Biochemist: The target is a STAS/SEC14 domain-containing protein from Streptomyces, or possibly one domain of it: MAGSARARIIALAGRRSWIVVEGRLPRSAAPYLSAVLRERCGQQAVVFLDLRQAQLSGAQEPRGAFLPDGPRVFHVMAEEPWRSLLARDRRVRWHGCAEEAWQAWCSGP

The starting binder is a nanobody, numbered sequentially along its chain: QVQLVESGGGLVQAGGSLRLSCTASGRTSSIYMMAWFRQAPGKERDRVSAIAWFLNLTWYHDSVKGRFTISRDNAKNTVYLQMNSLKPEDTAVYYCAAMTLADGTPSSGTVYWGQGTQVTVSS

Backbone model:
Amino acid sequence: MAGSARARIIALAGRRSWIVVEGRLPRSAAPYLSAVLRERCGQQAVVFLDLRQAQLSGAQEPRGAFLPDGPRVFHVMAEEPWRSLLARDRRVRWHGCAEEAWQAWCSGP
Amino acid sequence: QVQLVESGGGLVQAGGSLRLSCTASGRTSSIYMMAWFRQAPGKERDRVSAIAWFLNLTWYHDSVKGRFTISRDNAKNTVYLQMNSLKPEDTAVYYCAAMTLADGTPSSGTVYWGQGTQVTVSS
């Protein structure tokens, strides 16, 4: 069953993208999010990912593969449970707010 | 599809102020960010400041923080750079840049540049 979540690209620069995910993800959130992000950013090297408005439906497997292969770095804005769910992906860099992430975007290559 | 016109450059003594303007025309609805760059003779073009439409956030290079302020007037499609406490090392050609999104695709966007405006700060 598909959820009501949507992923929007709101900024692009070279091989960097800023993606906002909003809405309720289906119960099998990992394969859904991974597939959606692969479509939006599979060719990007660096992804800025805002999950603060992305809602999970029920408990998720802690070892789920939420983020696709391809990108080297994910700059993620999120709270729990996302922080726990993504903790094992070593590509993730955490930001507490959009301003902090924006500073990283502007200072990057 | 986007044209940028800078103005406001000139000659000023150290410690003085200038205000640069950059007006965008054409297909401006796709602009998500505008920025100021500068290039001194024999040097690479450096980022100075940026302002994002979608987050209403600003950014400054460390060398100008506290002295320069970027702002926008959406009704006029204009971005300003207020430059205070100018130093001789701020002497450069200042360029306005606009970053646009591709029409709904995940492909890279396009960067448009203005012609540049000279700022000279004398000691």
């Amino acid at each position: 069953m598909a959820g009501s979540a949507r992923a929007r690209i709101i900024a692009l620069a070279g091989r960097r993208s800023w993606i906002v995910v909003e809405g309720r993800l289906p119960r099998s959130a990992a394969p859904y999010l991974s597939a959606v992000l692969r479509e939006r950013c599979g060719q990007q090297a660096v992804v800025f990912l805002d999950l603060r408005q992305a809602q999970l439906s029920g408990a998720q497997e802690p070892r789920g593969a939420f983020l696709p292969d391809g990108p080297r770095v994910f700059h993620v804005m999120a709270e729990e449970p996302w922080r726990s769910l993504l903790a094992r992906d070593r590509r993730v860099r955490w930001h507490g707010c959009a301003e902090e992430a924006w500073q990283a975007w502007c200072s990057g290559p | 599809q986007v044209q940028l016109v800078e103005s406001g450059g000139g000659l000023v003594q150290a410690g003085g102020s200038l205000r640069l303007s950059c007006t965008a025309s054409g297909r401006t609805s796709s602009i998500y960010m505008m920025a100021w760059f500068r290039q001194a003779p024999g040097k690479e073009r450096d980022r100075v400041s940026a302002i994002a439409w979608f987050l209403n956030l600003t950014w400054y290079h460390d060398s100008v923080k506290g002295r320069f302020t970027i702002s926008r007037d959406n009704a006029k499609n204009t971005v300003y750079l207020q430059m205070n406490s100018l130093k001789p090392e701020d002497t450069a050609v200042y360029y306005c840049a606009a970053m646009t999104l591709a029409d709904g695709t995940p492909s890279s966007g396009t960067v448009y540049w203005g012609q540049g405006t000279q700022v000279t700060v004398s000691s």

Structural biologist: Every structure and binding outcome here is computed, not measured.

Biochemist: Does L57Y, in CDR2, make the binder less effective at binding the target?

Structural biologist: Yes, it is predicted to be less effective. Tyrosine replaces a flexible aliphatic side chain with a larger, polar-tipped ring. Neither version docks convincingly, so no contact explains the drop. The starting design remains the running best.

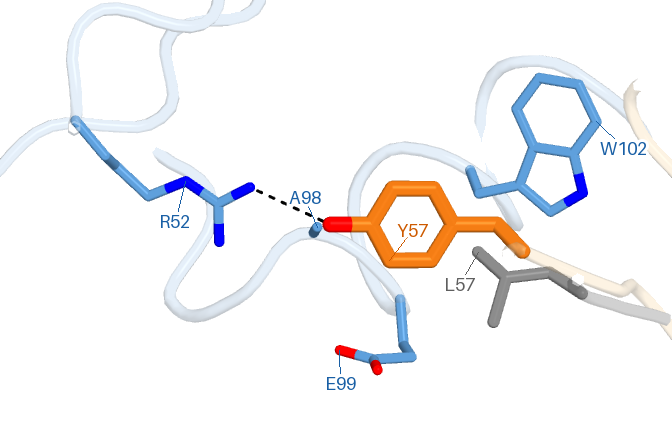
L57Y near target Arg52, Ala98, Glu99 and Trp102, with the old side chain gray, the new one orange and target residues blue. These views use one predicted model apiece and draw its polar contacts as dashes; only those that persist from model to model count as bonds in the text.

Biochemist: Should I worry that L57W might wreck binding?

Structural biologist: Yes, binding is predicted to worsen, and leucine stays. There is still no reliable pose, but two setbacks with aromatic rings suggest that this position dislikes bulk.

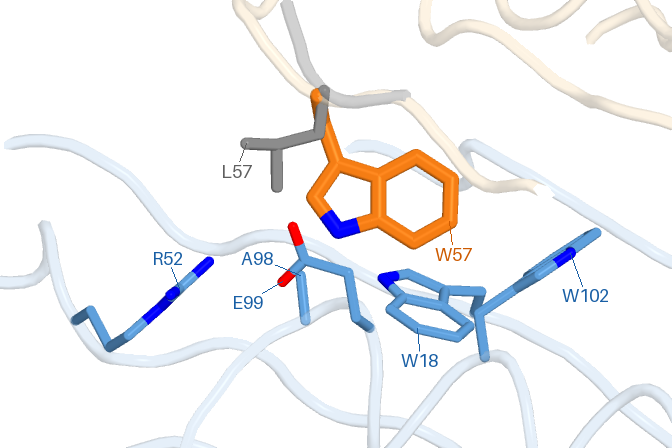
L57W near target Trp18, Arg52, Ala98, Glu99 and Trp102, with the old binder laid onto the new pose.

Biochemist: Relative to the running best, is the F54V variant a tighter or a looser binder?

Structural biologist: Neither; predicted affinity is about the same. Trading this CDR2 ring for a small branched side chain leaves the docking uncertain, and the mutation is not kept.

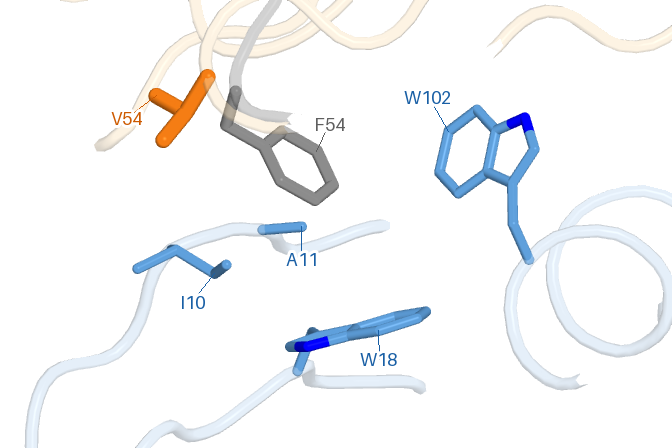
F54V near target Ile10, Ala11, Trp18 and Trp102.

Biochemist: Tell me whether the P106I variant gains or loses affinity.

Structural biologist: Neither; computed affinity is essentially unchanged. Isoleucine should loosen proline's constraint on the CDR3 backbone and add hydrophobic surface, but no dependable binding mode emerges. Proline stays.

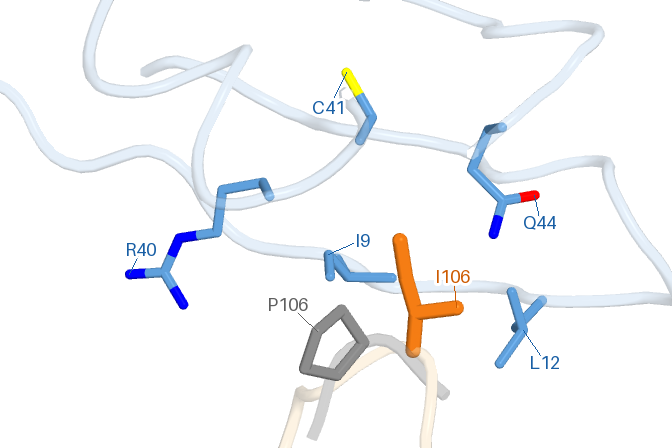
P106I near target Ile9, Leu12, Arg40, Cys41 and Gln44.

Biochemist: Could Y32D give the binder a tighter hold on the target?

Structural biologist: No, the modelled hold is looser, so tyrosine stays. Aspartate removes a broad aromatic surface from CDR1 and adds a charge that is costly to bury. Either could matter, but without a trustworthy pose that is conjecture.

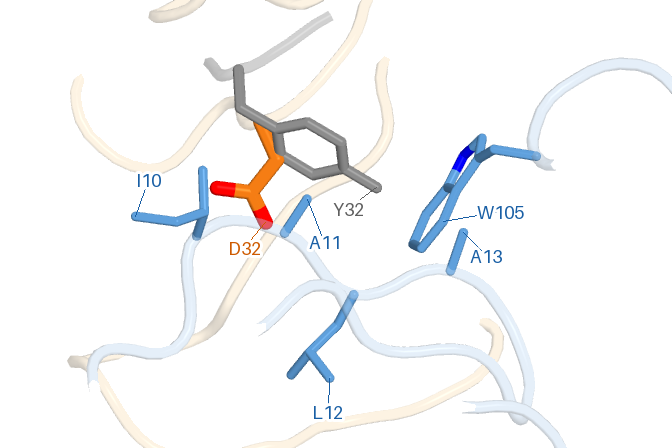
Y32D near target Ile10, Ala11, Leu12, Ala13 and Trp105.

Biochemist: How would you rate M33K for binding?

Structural biologist: Harmful, most likely, going by the prediction. Lysine has roughly methionine's reach but brings a positive charge into CDR1. The docking stays unresolved, so I cannot point to an unfavorable partner. The starting design is still the running best.

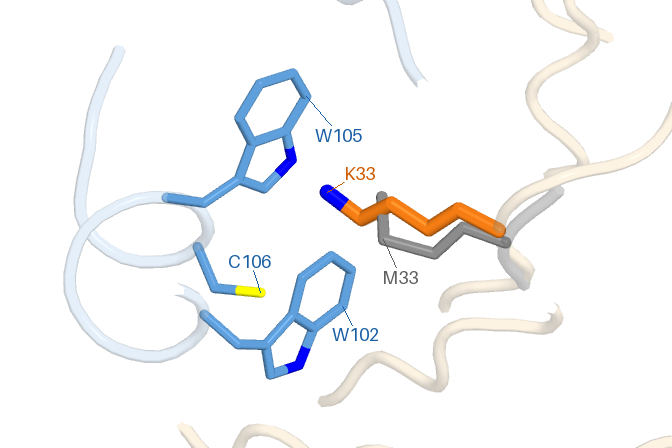
M33K near target Trp102, Trp105 and Cys106.

Biochemist: Does A52S make the binder less effective?

Structural biologist: No, it is predicted to be more effective. A credible pose now appears, with Ser52 in CDR2 resting against Trp102 on a target helix. Serine stays small while adding a hydroxyl, which might steady the loop, though no hydrogen bond from it to the target accounts for the gain. This variant becomes the running best.

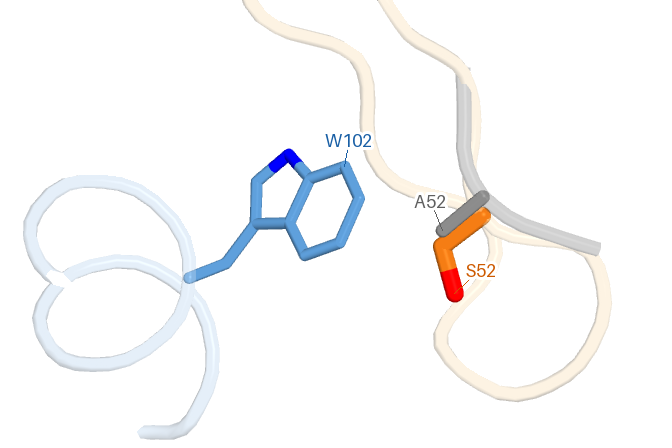
A52S beside target Trp102.

Biochemist: Is there reason to fear that T58K might spoil binding?

Structural biologist: Yes, binding is expected to worsen. In the running best, the backbone of Thr58 in CDR2 hydrogen-bonds to target Trp102 and Gln103; with lysine, the whole pose becomes uncertain. Lysine has the same backbone groups, so perhaps threonine's beta branching helps hold them in position, or the added charge is unwelcome. Threonine stays.

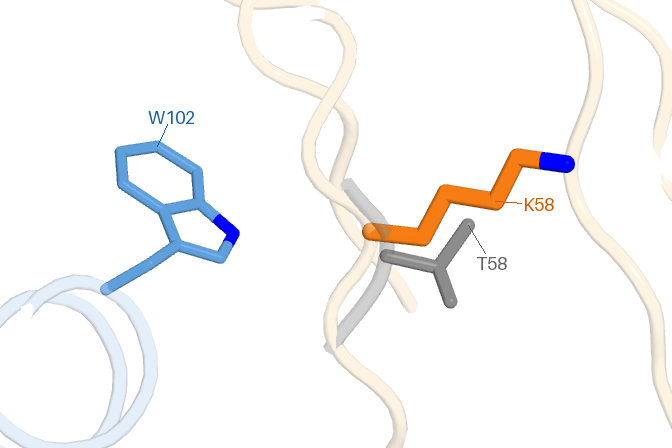
T58K beside target Trp102.

Biochemist: Is the M33E variant tighter or looser than the running best?

Structural biologist: Tighter, by prediction. Met33 lies against target Trp102; glutamate preserves that packing and adds a hydrogen bond to target Trp105. A carboxylate can accept a bond from an indole NH, which lysine cannot, although lysine was tried before there was a settled pose.

The gain comes despite losses elsewhere. The binder's framework Arg47 gives up hydrogen bonds to the backbone of target Gly108 and Pro109, and its Leu57 loses contact with target Ala98. M33E is carried forward with A52S.

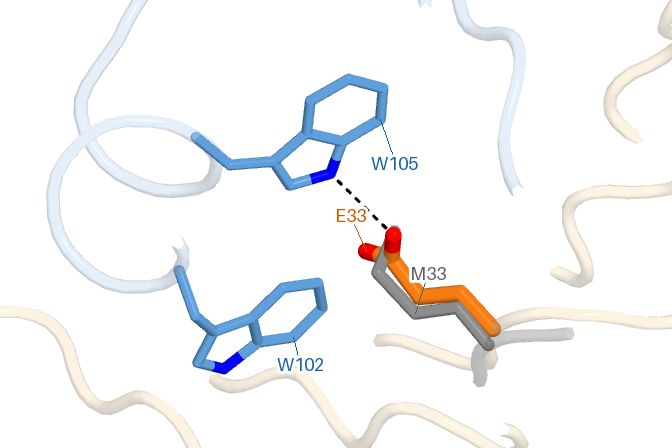
M33E beside target Trp102 and Trp105.

Biochemist: Does the A102S variant, changed in the binder's CDR3, gain or lose affinity?

Structural biologist: It gains predicted affinity and becomes the running best. Neither alanine nor serine makes a lasting contact with the target, although the binder's Leu57 recovers its packing against target Ala98. The effect is presumably indirect, perhaps through loop shape or a better fit to solvent; the contacts do not settle it.

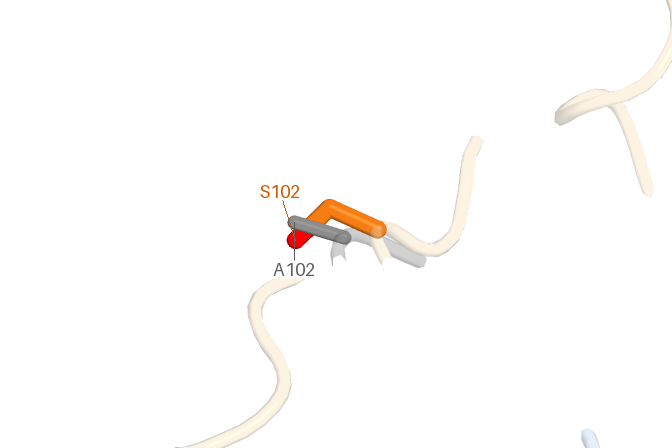
A102S in the binder, with no target residue close enough to be drawn.

Biochemist: Could I51F give a tighter hold?

Structural biologist: No, the modelled hold stays similar. Ile51 in CDR2 only grazes target Trp102, and so does phenylalanine, so the larger ring finds no extra surface to use. Isoleucine stays.

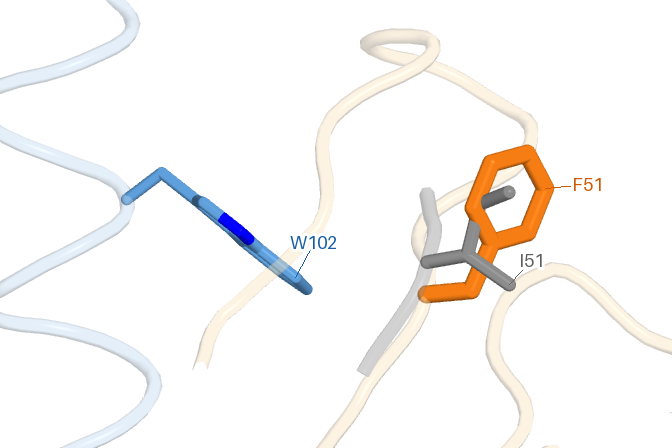
I51F near target Trp102.

Biochemist: How would you rate I51G?

Structural biologist: Most likely harmful to predicted binding. The marginal contact with target Trp102 persists, and the binder's Tyr32 even gains packing against target Leu12, so the contacts do not explain the loss. Since phenylalanine is tolerated and glycine is not, I infer that a hydrophobic side chain here supports the nanobody's own structure. The running best is unchanged.

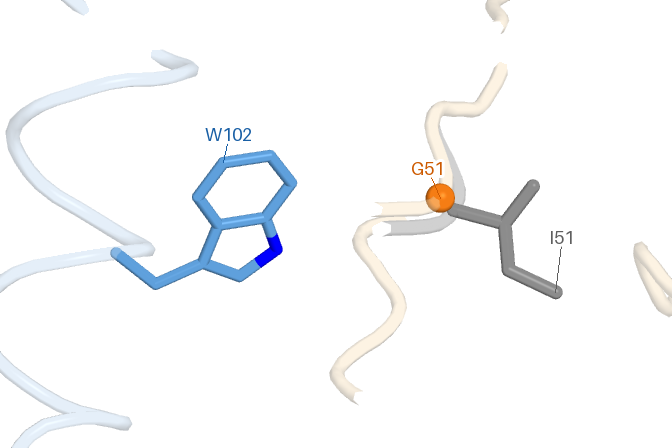
I51G near target Trp102.

Biochemist: Does L57V make the binder less effective?

Structural biologist: Yes, less effective in the prediction. Like leucine, valine sits against Ala98, Glu99 and Trp102 on the target helix, but its neighbors' contacts change. The binder's Thr58 gains a backbone hydrogen bond to target Gln103, while Trp59 loses its packing against target Trp102 and Arg47 loses its bond to the backbone of target Cys106. The shorter side chain may seat the loop differently. Leucine stays.

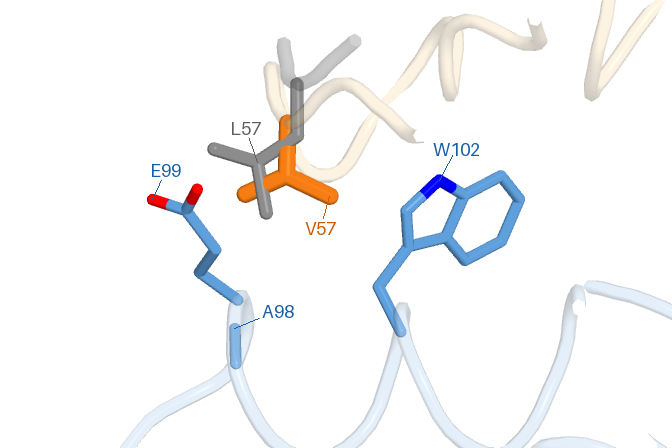
L57V against target Ala98, Glu99 and Trp102.

Biochemist: Should I worry about F54V harming binding on this background?

Structural biologist: No, it is predicted to enhance it. Phenylalanine and valine both contact Ile10 on a target strand, so the ring is dispensable, and a compact side chain may fit there more easily. The same mutation made no clear difference in the starting design, perhaps because there was no settled interface to refine. It now joins the running best.

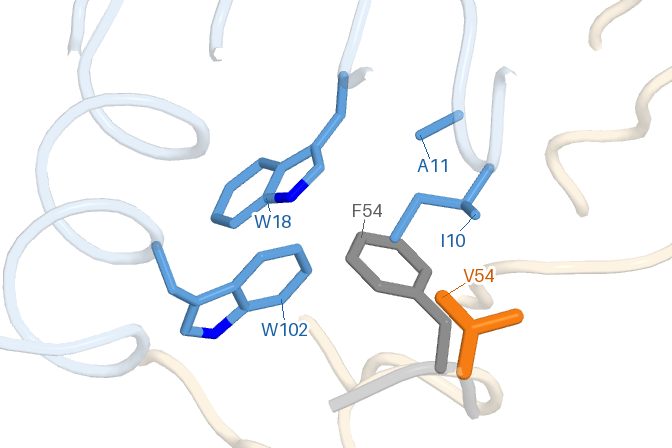
F54V near target Ile10, Ala11, Trp18 and Trp102.

Biochemist: And is L57Y, on this running best, tighter or looser?

Structural biologist: Looser, as modelled. Tyrosine keeps leucine's contacts with target Ala98, Glu99 and Trp102. However, the binder's Val54 comes away from target Ile10, and Thr58's backbone hydrogen bond moves from target Trp102 to Gln103. The ring may displace CDR2. With tyrosine, tryptophan and valine all faring worse, leucine's size and shape seem to suit this spot, and it stays.

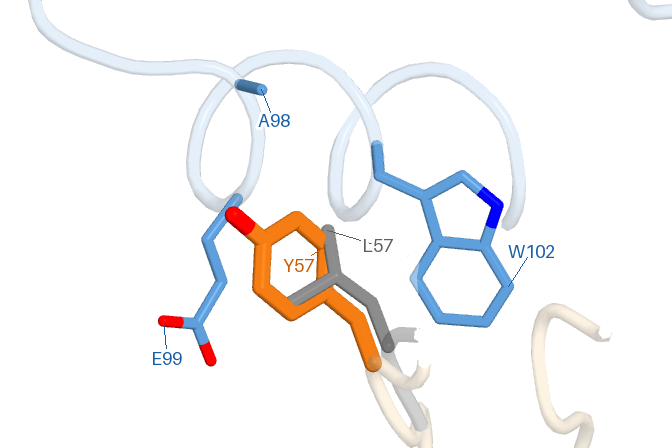
L57Y against target Ala98, Glu99 and Trp102.

Biochemist: Tell me whether the W59M variant gains or loses affinity.

Structural biologist: It loses predicted affinity. Trp59 in CDR2 spans target Trp102, Gln103 and Cys106, whereas methionine keeps Gln103 and Cys106 but misses Trp102. Again Val54 leaves target Ile10, and Thr58's backbone bond switches from target Trp102 to Gln103. The broad, rigid indole probably helps position the loop on the helix in a way a flexible chain cannot. Tryptophan stays.

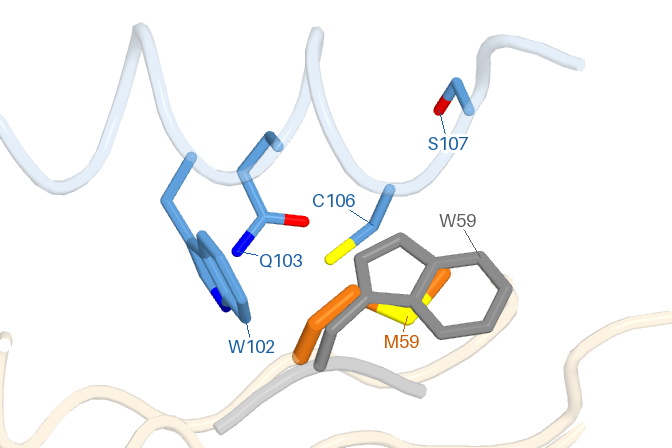
W59M near target Trp102, Gln103, Cys106 and Ser107.

Biochemist: Which design comes out best overall?

Structural biologist: The M33E/A52S/F54V/A102S variant, which has a confidently modelled interface and is predicted to bind far better than the start: QVQLVESGGGLVQAGGSLRLSCTASGRTSSIYEMAWFRQAPGKERDRVSAISWVLNLTWYHDSVKGRFTISRDNAKNTVYLQMNSLKPEDTAVYYCAAMTLSDGTPSSGTVYWGQGTQVTVSS

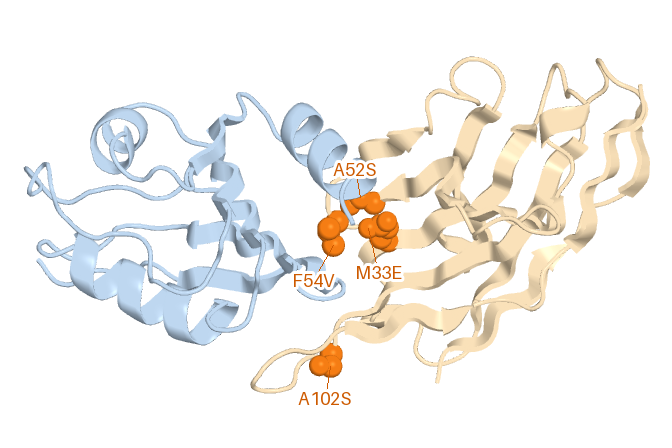
The whole final complex, with the target pale blue, the binder pale orange and the side chains that differ from the start as orange spheres.

Biochemist: So what does this target want from a binder?

Structural biologist: The predictions favor surrounding the target's helical Trp102, here with the binder's Glu33, Ala50, Ser52, Leu55, Leu57 and Trp59, plus a backbone hydrogen bond from Thr58. They prefer serine to alanine at binder position 52, leucine at 57, threonine at 58 and a broad aromatic at 59. At 33, they favor a side chain that can both pack and accept a hydrogen bond from target Trp105.

The target's strand residues offer a second, largely hydrophobic patch. The binder's Val54 meets Ile10, Leu55 meets Trp18, and Leu101 covers Ile9, Ile10 and Leu12, while Tyr32 rests on Ala11 and hydrogen-bonds to Leu12's backbone. Framework Arg47 bonds to the backbone of target Cys106, though it sits near the like charge of target Arg16. Binder positions 47, 50, 55 and 101 are never varied, so their preferences are unknown.

At the interface's edge and beyond, the predictions favor a hydrophobic side chain at binder position 51 and serine at 102. They argue against glycine at 51, valine or aromatics at 57, lysine at 58 and methionine at 59, and, on weaker evidence from uncertain poses, against aspartate at 32 and lysine at 33.